Engineer: The target is a bacterial protein annotated as a predicted enzyme related to lactoylglutathione lyase.

Target sequence: MVLLPQLNQHGDVKMSAEIPLVWSEIPVADMARAKRFYQEVLGLHCSEDPMPECEYVSVSRTSGDTACFGLIKHPQMAPSMTASVVYLHLGDKLGTTIGQLEAQGVQILLPPMPIKKGECGYCAQIADSEGNRLGLWAMQL

Starting nanobody, numbered sequentially: QVQLQESGGGLVQAGGSLRLSCAASGSIASIYYRTWYRQAPGKQREWVATMNSEGETAYASSVEGRFTLSRDNAKNTVYLQMNSLKPEDTAVYYCNLNQDNKQYWGQGTQVTVSS

Modelled complex:
């Protein structure tokens, strides 16, 4: 289906059978701007995925990793601060990550706070370049 | 809509203490986050500590055990008690308030720790 992830037809994409979440799609308004944000600010790897009816980019941690989610530009999908929040694990220390992002001008929507007194790590939320609310998580600050 | 006023910065010798204050005025929401950041010359700004509206706190590993957040709700003021100060704590300290998807910033206060 058009809104489903575009999997590598050579079969190296793994979906975890241990959890029900298979894929996430983050809507974007400007794909070039979004790719700069996700690659240059968040440090992720983006691969363009040609599609007949939308612009699509698959995102992975590095060029050698399996893709984890997609960026999609489609007229029926708009960025939002009030929809589902996708959480990303960018670095091992969330406080360091948040400080670096703030220094680059990223809007911090929720600063780092413990989950269950730190037993489940720490979370924060930021705005991406497109106006989505994006979660960040790490086991340490 | 919200203004933050910082105070308490200054020059102190290593091993000393300072207490920073950040008073908030204006319309304060029931759910908010009060944060200190700092930026040393030639370095990236870094997150230091946060307190939420319920009084839960989180600290960067570089300051945990030495810095303590506290608050006076009647004055809408958050304090950062900084003990056992080191030269590497030298920075401009900024207070920040997050509420209703907006951030508010103080102008910064200089802390200088001499060896």
């Amino acid at each position: 289906m058009v809104l489903l992830p575009q999997l590598n037809q050579h079969g190296d994409v793994k979906m975890s059978a241990e959890i029900p979440l298979v894929w996430s799609e983050i809507p974007v308004a400007d794909m070039a701007r979004a790719k700069r944000f996700y690659q240059e600010v968040l440090g992720l790897h983006c691969s363009e995925d040609p599609m007949p009816e939308c612009e699509y980019v698959s995102v992975s941690r590095t060029s050698g990793d399996t893709a984890c989610f997609g960026l999609i530009k489609h007229p029926q999908m708009a960025p939002s601060m009030t929809a589902s929040v996708v959480y990303l694990h960018l670095g091992d220390k969330l406080g360091t990550t948040i400080g670096q992002l703030e220094a680059q001008g990223v809007q911090i929507l929720l600063p780092p706070m413990p989950i269950k007194k730190g037993e489940c790590g720490y979370c924060a939320q930021i705005a991406d370049s497109e106006g989505n609310r994006l979660g960040l998580w790490a086991m340490q600050l | 809509q919200v203004q933050l006023q910082e105070s308490g910065g200054g020059l102190v010798q290593a091993g000393g203490s300072l207490r920073l204050s950040c008073a908030a005025s204006g319309s304060i929401a029931s759910i908010y986050y009060r944060t200190w950041y700092r930026q040393a010359p030639g370095k990236q700004r870094e997150w230091v500590a946060t307190m939420n509206s319920e009084g839960e706190t989180a600290y960067a590993s570089s300051v945990e055990g030495r810095f303590t957040l506290s608050r006076d709700n009647a004055k809408n003021t958050v304090y950062l008690q900084m003990n056992s100060l080191k030269p590497e704590d030298t920075a401009v300290y900024y207070c920040n308030l997050n509420q209703d998807n907006k951030q508010y910033w103080g102008q910064g206060t200089q802390v200088t720790v001499s060896s």

Analyst: All the structures and binding outcomes here are computed, and none is measured.

Engineer: The first trial makes three nanobody edits: T to W at position 35, T to F at 50 and N to W at 98. What do the original residues touch?

Analyst: T35 grazes the target's P111, and T50 rests on P111 and M113. N98 lies against P111 and hydrogen bonds to the target's I108 backbone. The variant ranks far worse, with no reliable pose. Three large rings may crowd P111, though the edits cannot be judged separately.

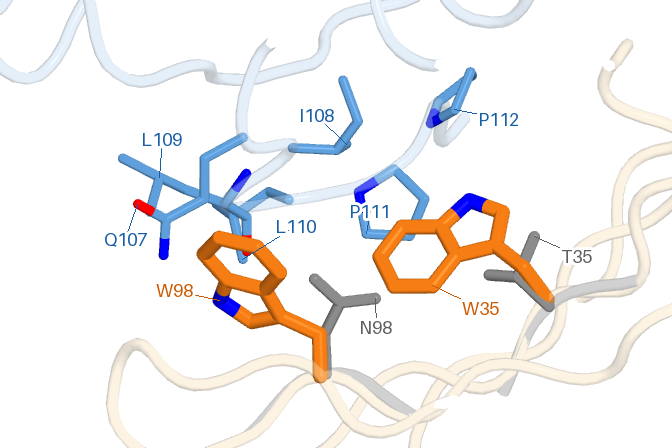
N to W at 98 and T to W at 35, overlaid on the earlier pose near target residues Q107 to P112, with old side chains gray, new ones orange and the target blue. Dashes in these pictures mark polar contacts in a single prediction; the description keeps to bonds found in a majority of the models.

Engineer: What about Y to W at position 33, in CDR1, with N to Y at 101, in CDR3?

Analyst: Y33 covers the target's L110, P111 and M113. N101 hydrogen bonds through its backbone to the target's Q107, and also bonds to R133. The modelled interface deteriorates sharply, and the placement becomes uncertain. Either larger side chain could be a poor fit.

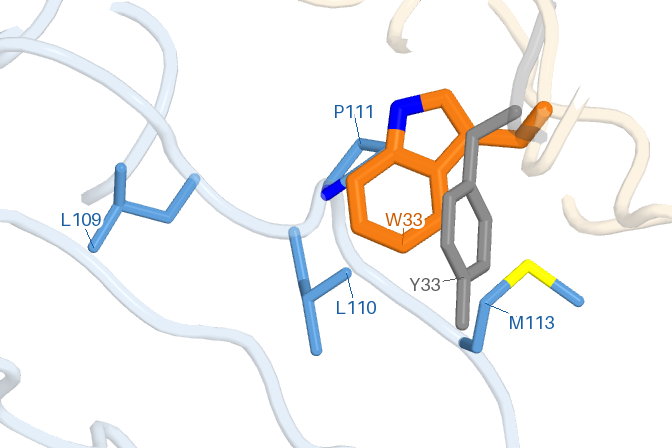
Y to W at 33, overlaid on the earlier pose beside target L109, L110, P111 and M113.

Engineer: Next come T to N at position 35 and Y to V at 59, in CDR2.

Analyst: Both originals make only faint contact, T35 with the target's P111 and Y59 with its L141. The pair is computed to be strongly unfavorable and yields no trustworthy pose. Such light contacts do not explain so large a loss.

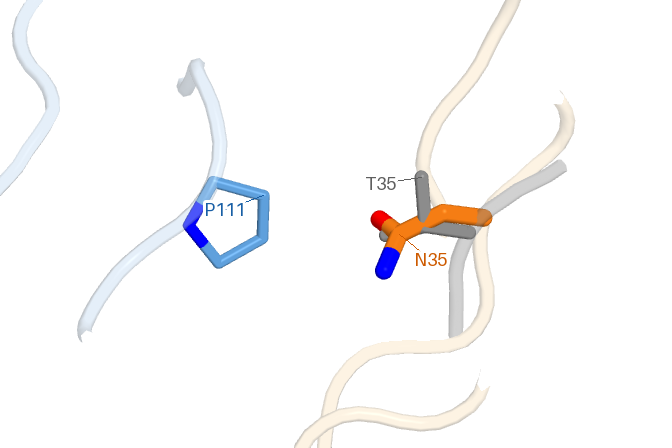
T to N at 35, beside target P111.

Engineer: And Y to H at position 33 alone?

Analyst: That replaces the ring lying over the target's L110, P111 and M113. It ranks worse, with no dependable placement. Histidine is smaller and more polar, so it probably covers this hydrophobic patch less well. The starting sequence remains the working design.

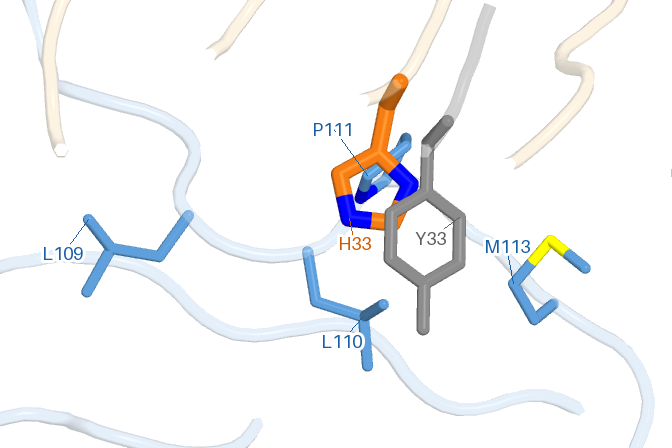
Y to H at 33, with target L109, L110, P111 and M113.

Engineer: How does N to G at position 52 fare?

Analyst: N52, in CDR2, leans on the target's M113. The modelled interface improves greatly, and this becomes the working design. G52 hardly reaches M113, but the nanobody's E56 now settles against it. Removing the side chain may give the loop room or flexibility to fit around the methionine.

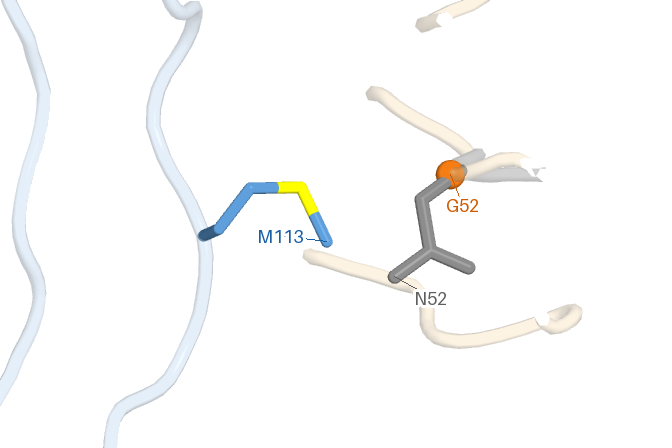
N to G at 52, next to target M113.

Engineer: Now take Y to I at position 33, E to R at 56 and N to G at 101.

Analyst: Y33 sits on the hydrophobic patch and E56 on the target's M113. N101 bonds to Q107 and R133, and in the working design also contacts L109. The combination ranks much worse and has no credible pose. Losing the ring, reversing a charge and removing a polar side chain could each contribute.

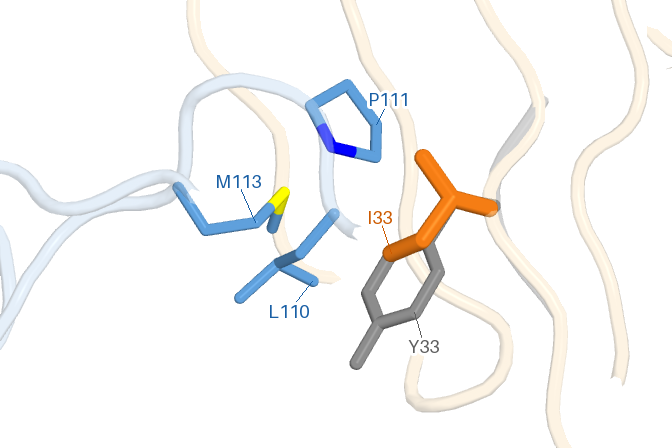
Y to I at 33, overlaid on the earlier pose by target L110, P111 and M113.

Engineer: What happens with T to S at position 35 and Y to I at 59?

Analyst: T35 brushes the target's P111, and Y59 brushes its L141. This pair is computed to be favorable, so both edits join the working design. S35 and I59 keep the same faint contacts, which leaves the gain unexplained. Serine retains the hydroxyl in less space and may suit that spot, but isoleucine could equally be responsible.

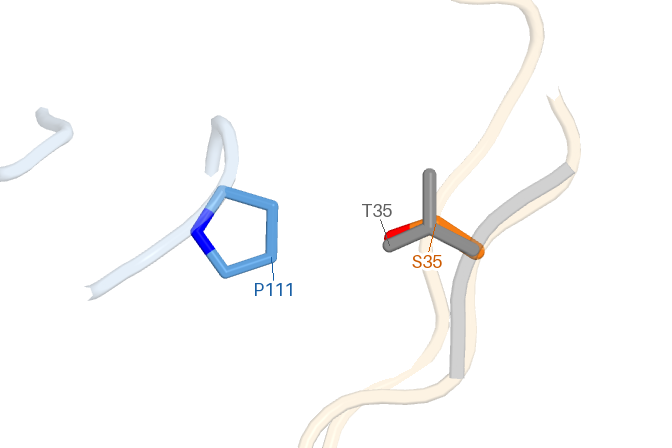
T to S at 35, near target P111.

Engineer: The next trial pairs Y to F at position 33 with N to D at 101.

Analyst: Y33 contacts the target's L110, P111 and M113, while N101 contacts Q107, L109 and R133. The ranking is essentially unchanged, and neither edit is kept. F33 meets the same three residues, suggesting that the ring matters more than its hydroxyl. D101 retains its partners and forms a salt bridge with R133, without a net gain here.

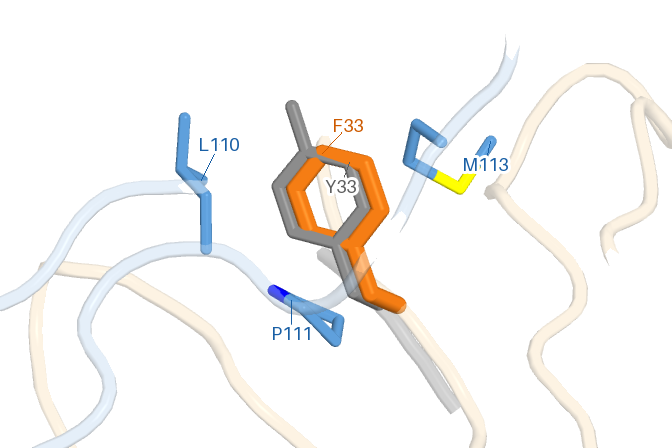
Y to F at 33, against target L110, P111 and M113.

Engineer: Suppose N to D at position 101 comes with G to N at 52 instead.

Analyst: G52 only skims the target's M113, and N101 has its hydrogen bond to R133. The modelled interface holds about level, so the working design stays. N52 rests on M113 again, and D101 makes the salt bridge. Given the earlier gain from glycine, the two edits may offset each other, or glycine may matter less now that positions 35 and 59 have changed.

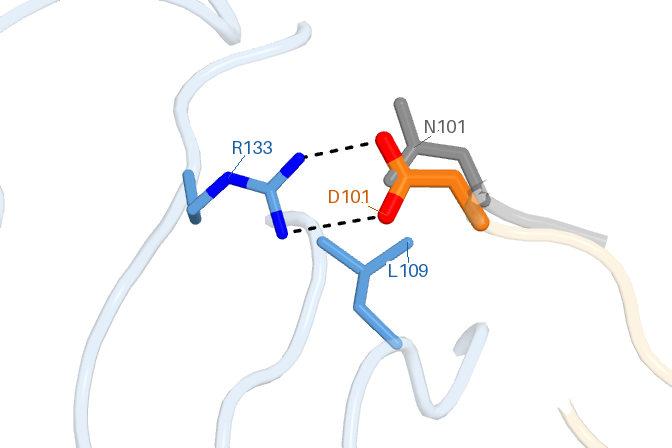
N to D at 101, with target L109 and R133.

Engineer: What about three CDR2 edits, T to F at position 50, E to D at 56 and T to V at 57?

Analyst: T50 lies against the target's P111 and M113, E56 against M113, and T57 just reaches P114. The set is computed to be highly unfavorable, with no convincing pose. Both variants carrying F50 have fared badly, hinting at limited room there, though neither isolates it.

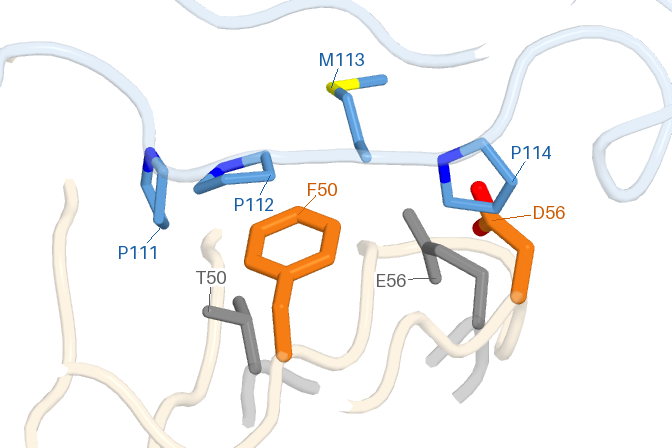
T to F at 50 and E to D at 56, along target P111 to P114.

Engineer: Then there are Y to R at position 33, S to D at 35 and E to R at 56.

Analyst: All three originals face the target's L110 to M113 stretch, with S35 only just touching P111. The modelled interface deteriorates severely, and the nanobody's position is unresolved. Charges at 33 and 35 would plausibly give up water against this nonpolar surface without finding a partner.

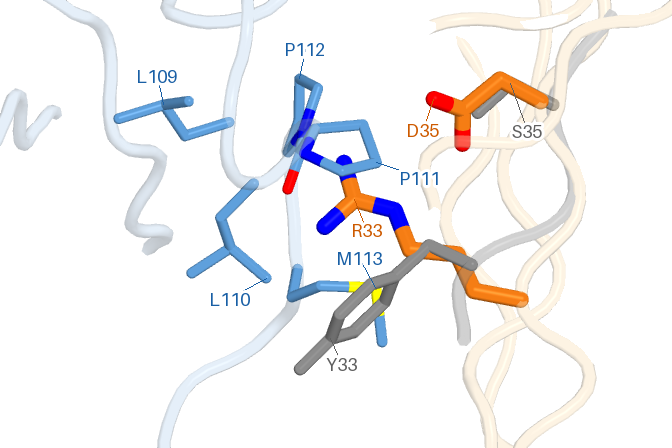
Y to R at 33 and S to D at 35, overlaid on the earlier pose along target L109 to M113.

Engineer: How about E to F at position 56 and N to L at 101?

Analyst: E56 contacts the target's M113, and N101 bonds to Q107 and R133 while resting on L109. This ranks far worse. F56 reaches both M113 and P114, but the nanobody's T50 loses M113. L101 lies against L109 and R133 with both hydrogen bonds gone. The added hydrophobic contact apparently cannot make up for those losses.

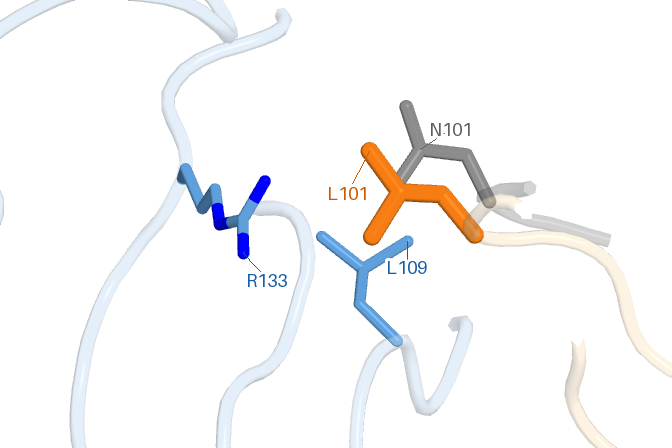
N to L at 101, beside target L109 and R133.

Engineer: Consider R to M at position 34, E to D at 56 and N to D at 101.

Analyst: R34, in CDR1, has no consistent target contact. E56 sits on the target's M113, and N101 meets Q107, L109 and R133. The modelled interface improves, and all three edits enter the working design. M34 likewise makes no lasting contact, while the shorter D56 touches P114 instead of M113. D101 keeps its contacts and pairs its negative charge with R133. That salt bridge may help, but it also appeared in two level trials, so the credit belongs to the combination.

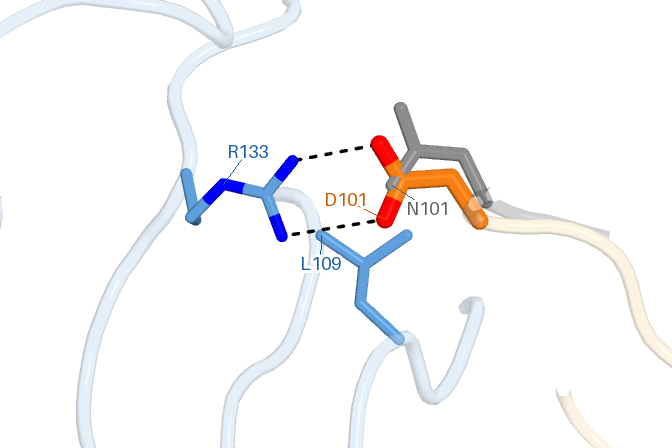
N to D at 101, shown with target L109 and R133.

Engineer: What follows from S to D at position 35 and D to L at 101?

Analyst: S35 grazes the target's P111, while D101 has the backbone bond to Q107, the L109 contact and the salt bridge to R133. The result is computed to be very unfavorable, and the edits are dropped. D35 presses on P111, L101 has no stable contact, and the nanobody's N98 loses its bond to the I108 backbone. CDR3 seems to lose its anchoring, and either edit could be the cause.

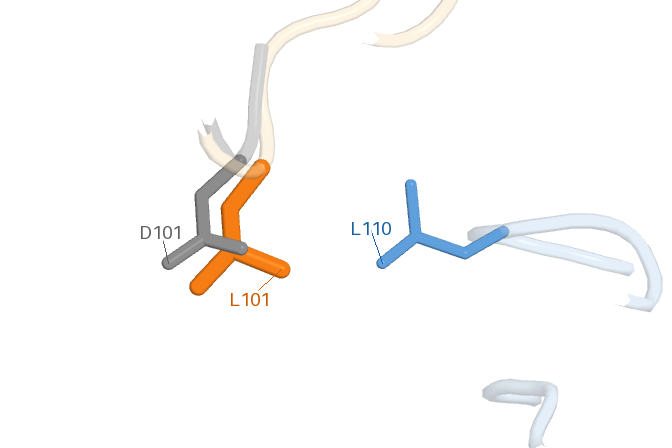
D to L at 101 near target L110, with the old nanobody overlaid on the new pose.

Engineer: And Y to I at position 33, S to K at 35 and A to S at 58?

Analyst: Y33 covers its hydrophobic patch, S35 is lightly against the target's P111, and A58, in CDR2, rests on its L141. The variant ranks much worse, and no pose can be trusted. Removing the ring and adding charged or polar groups at nonpolar contacts are plausible causes.

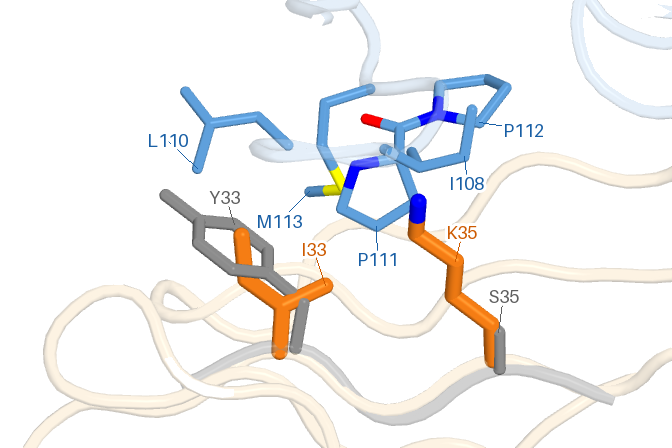
Y to I at 33 and S to K at 35, overlaid on the earlier pose near target I108 and L110 to M113.

Engineer: Which design is best overall?

Analyst: The working design with M34, S35, G52, D56, I59 and D101. It ranks far better than the start, and its interface is predicted with confidence.

Final sequence: QVQLQESGGGLVQAGGSLRLSCAASGSIASIYYMSWYRQAPGKQREWVATMGSEGDTAIASSVEGRFTLSRDNAKNTVYLQMNSLKPEDTAVYYCNLNQDDKQYWGQGTQVTVSS

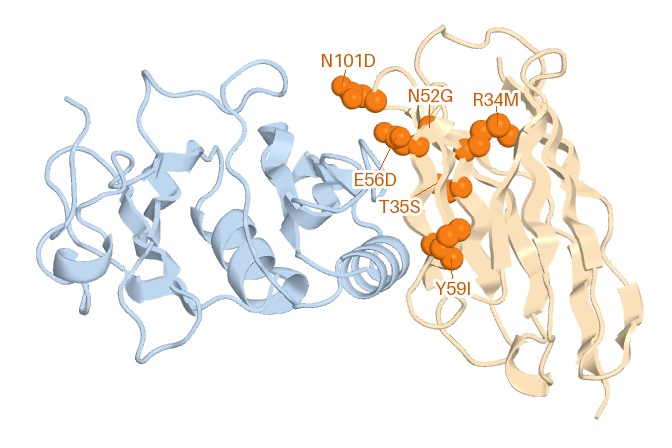
The final complex, with the target pale blue, the nanobody pale orange and side chains that differ from the start as orange spheres.

Engineer: What does this target want from a binder?

Analyst: The predictions favor a tyrosine or phenylalanine ring at nanobody position 33, over the target's L110, P111 and M113. Around it they favor compact residues: S35 near P111, T50 on P111 and M113, G52 near M113, D56 on P114 and A58 on L141. In CDR3, they favor N98 bonding to the target's I108 backbone, and aspartate or asparagine at 101 facing R133.

The framework also carries the modelled interface, although no trial varies these contacts. Y37 and W105 rest on the target's helical E102, R45 forms a salt bridge with it, Q44 meets A103, and W47 covers G95, P112 and L141.

The predictions disfavor histidine at 33. Judging only from combined edits, they also disfavor tryptophan, isoleucine or arginine there, larger or charged residues at 35, big rings at 50 or 98, arginine or phenylalanine at 56, and leucine, tyrosine or glycine at 101.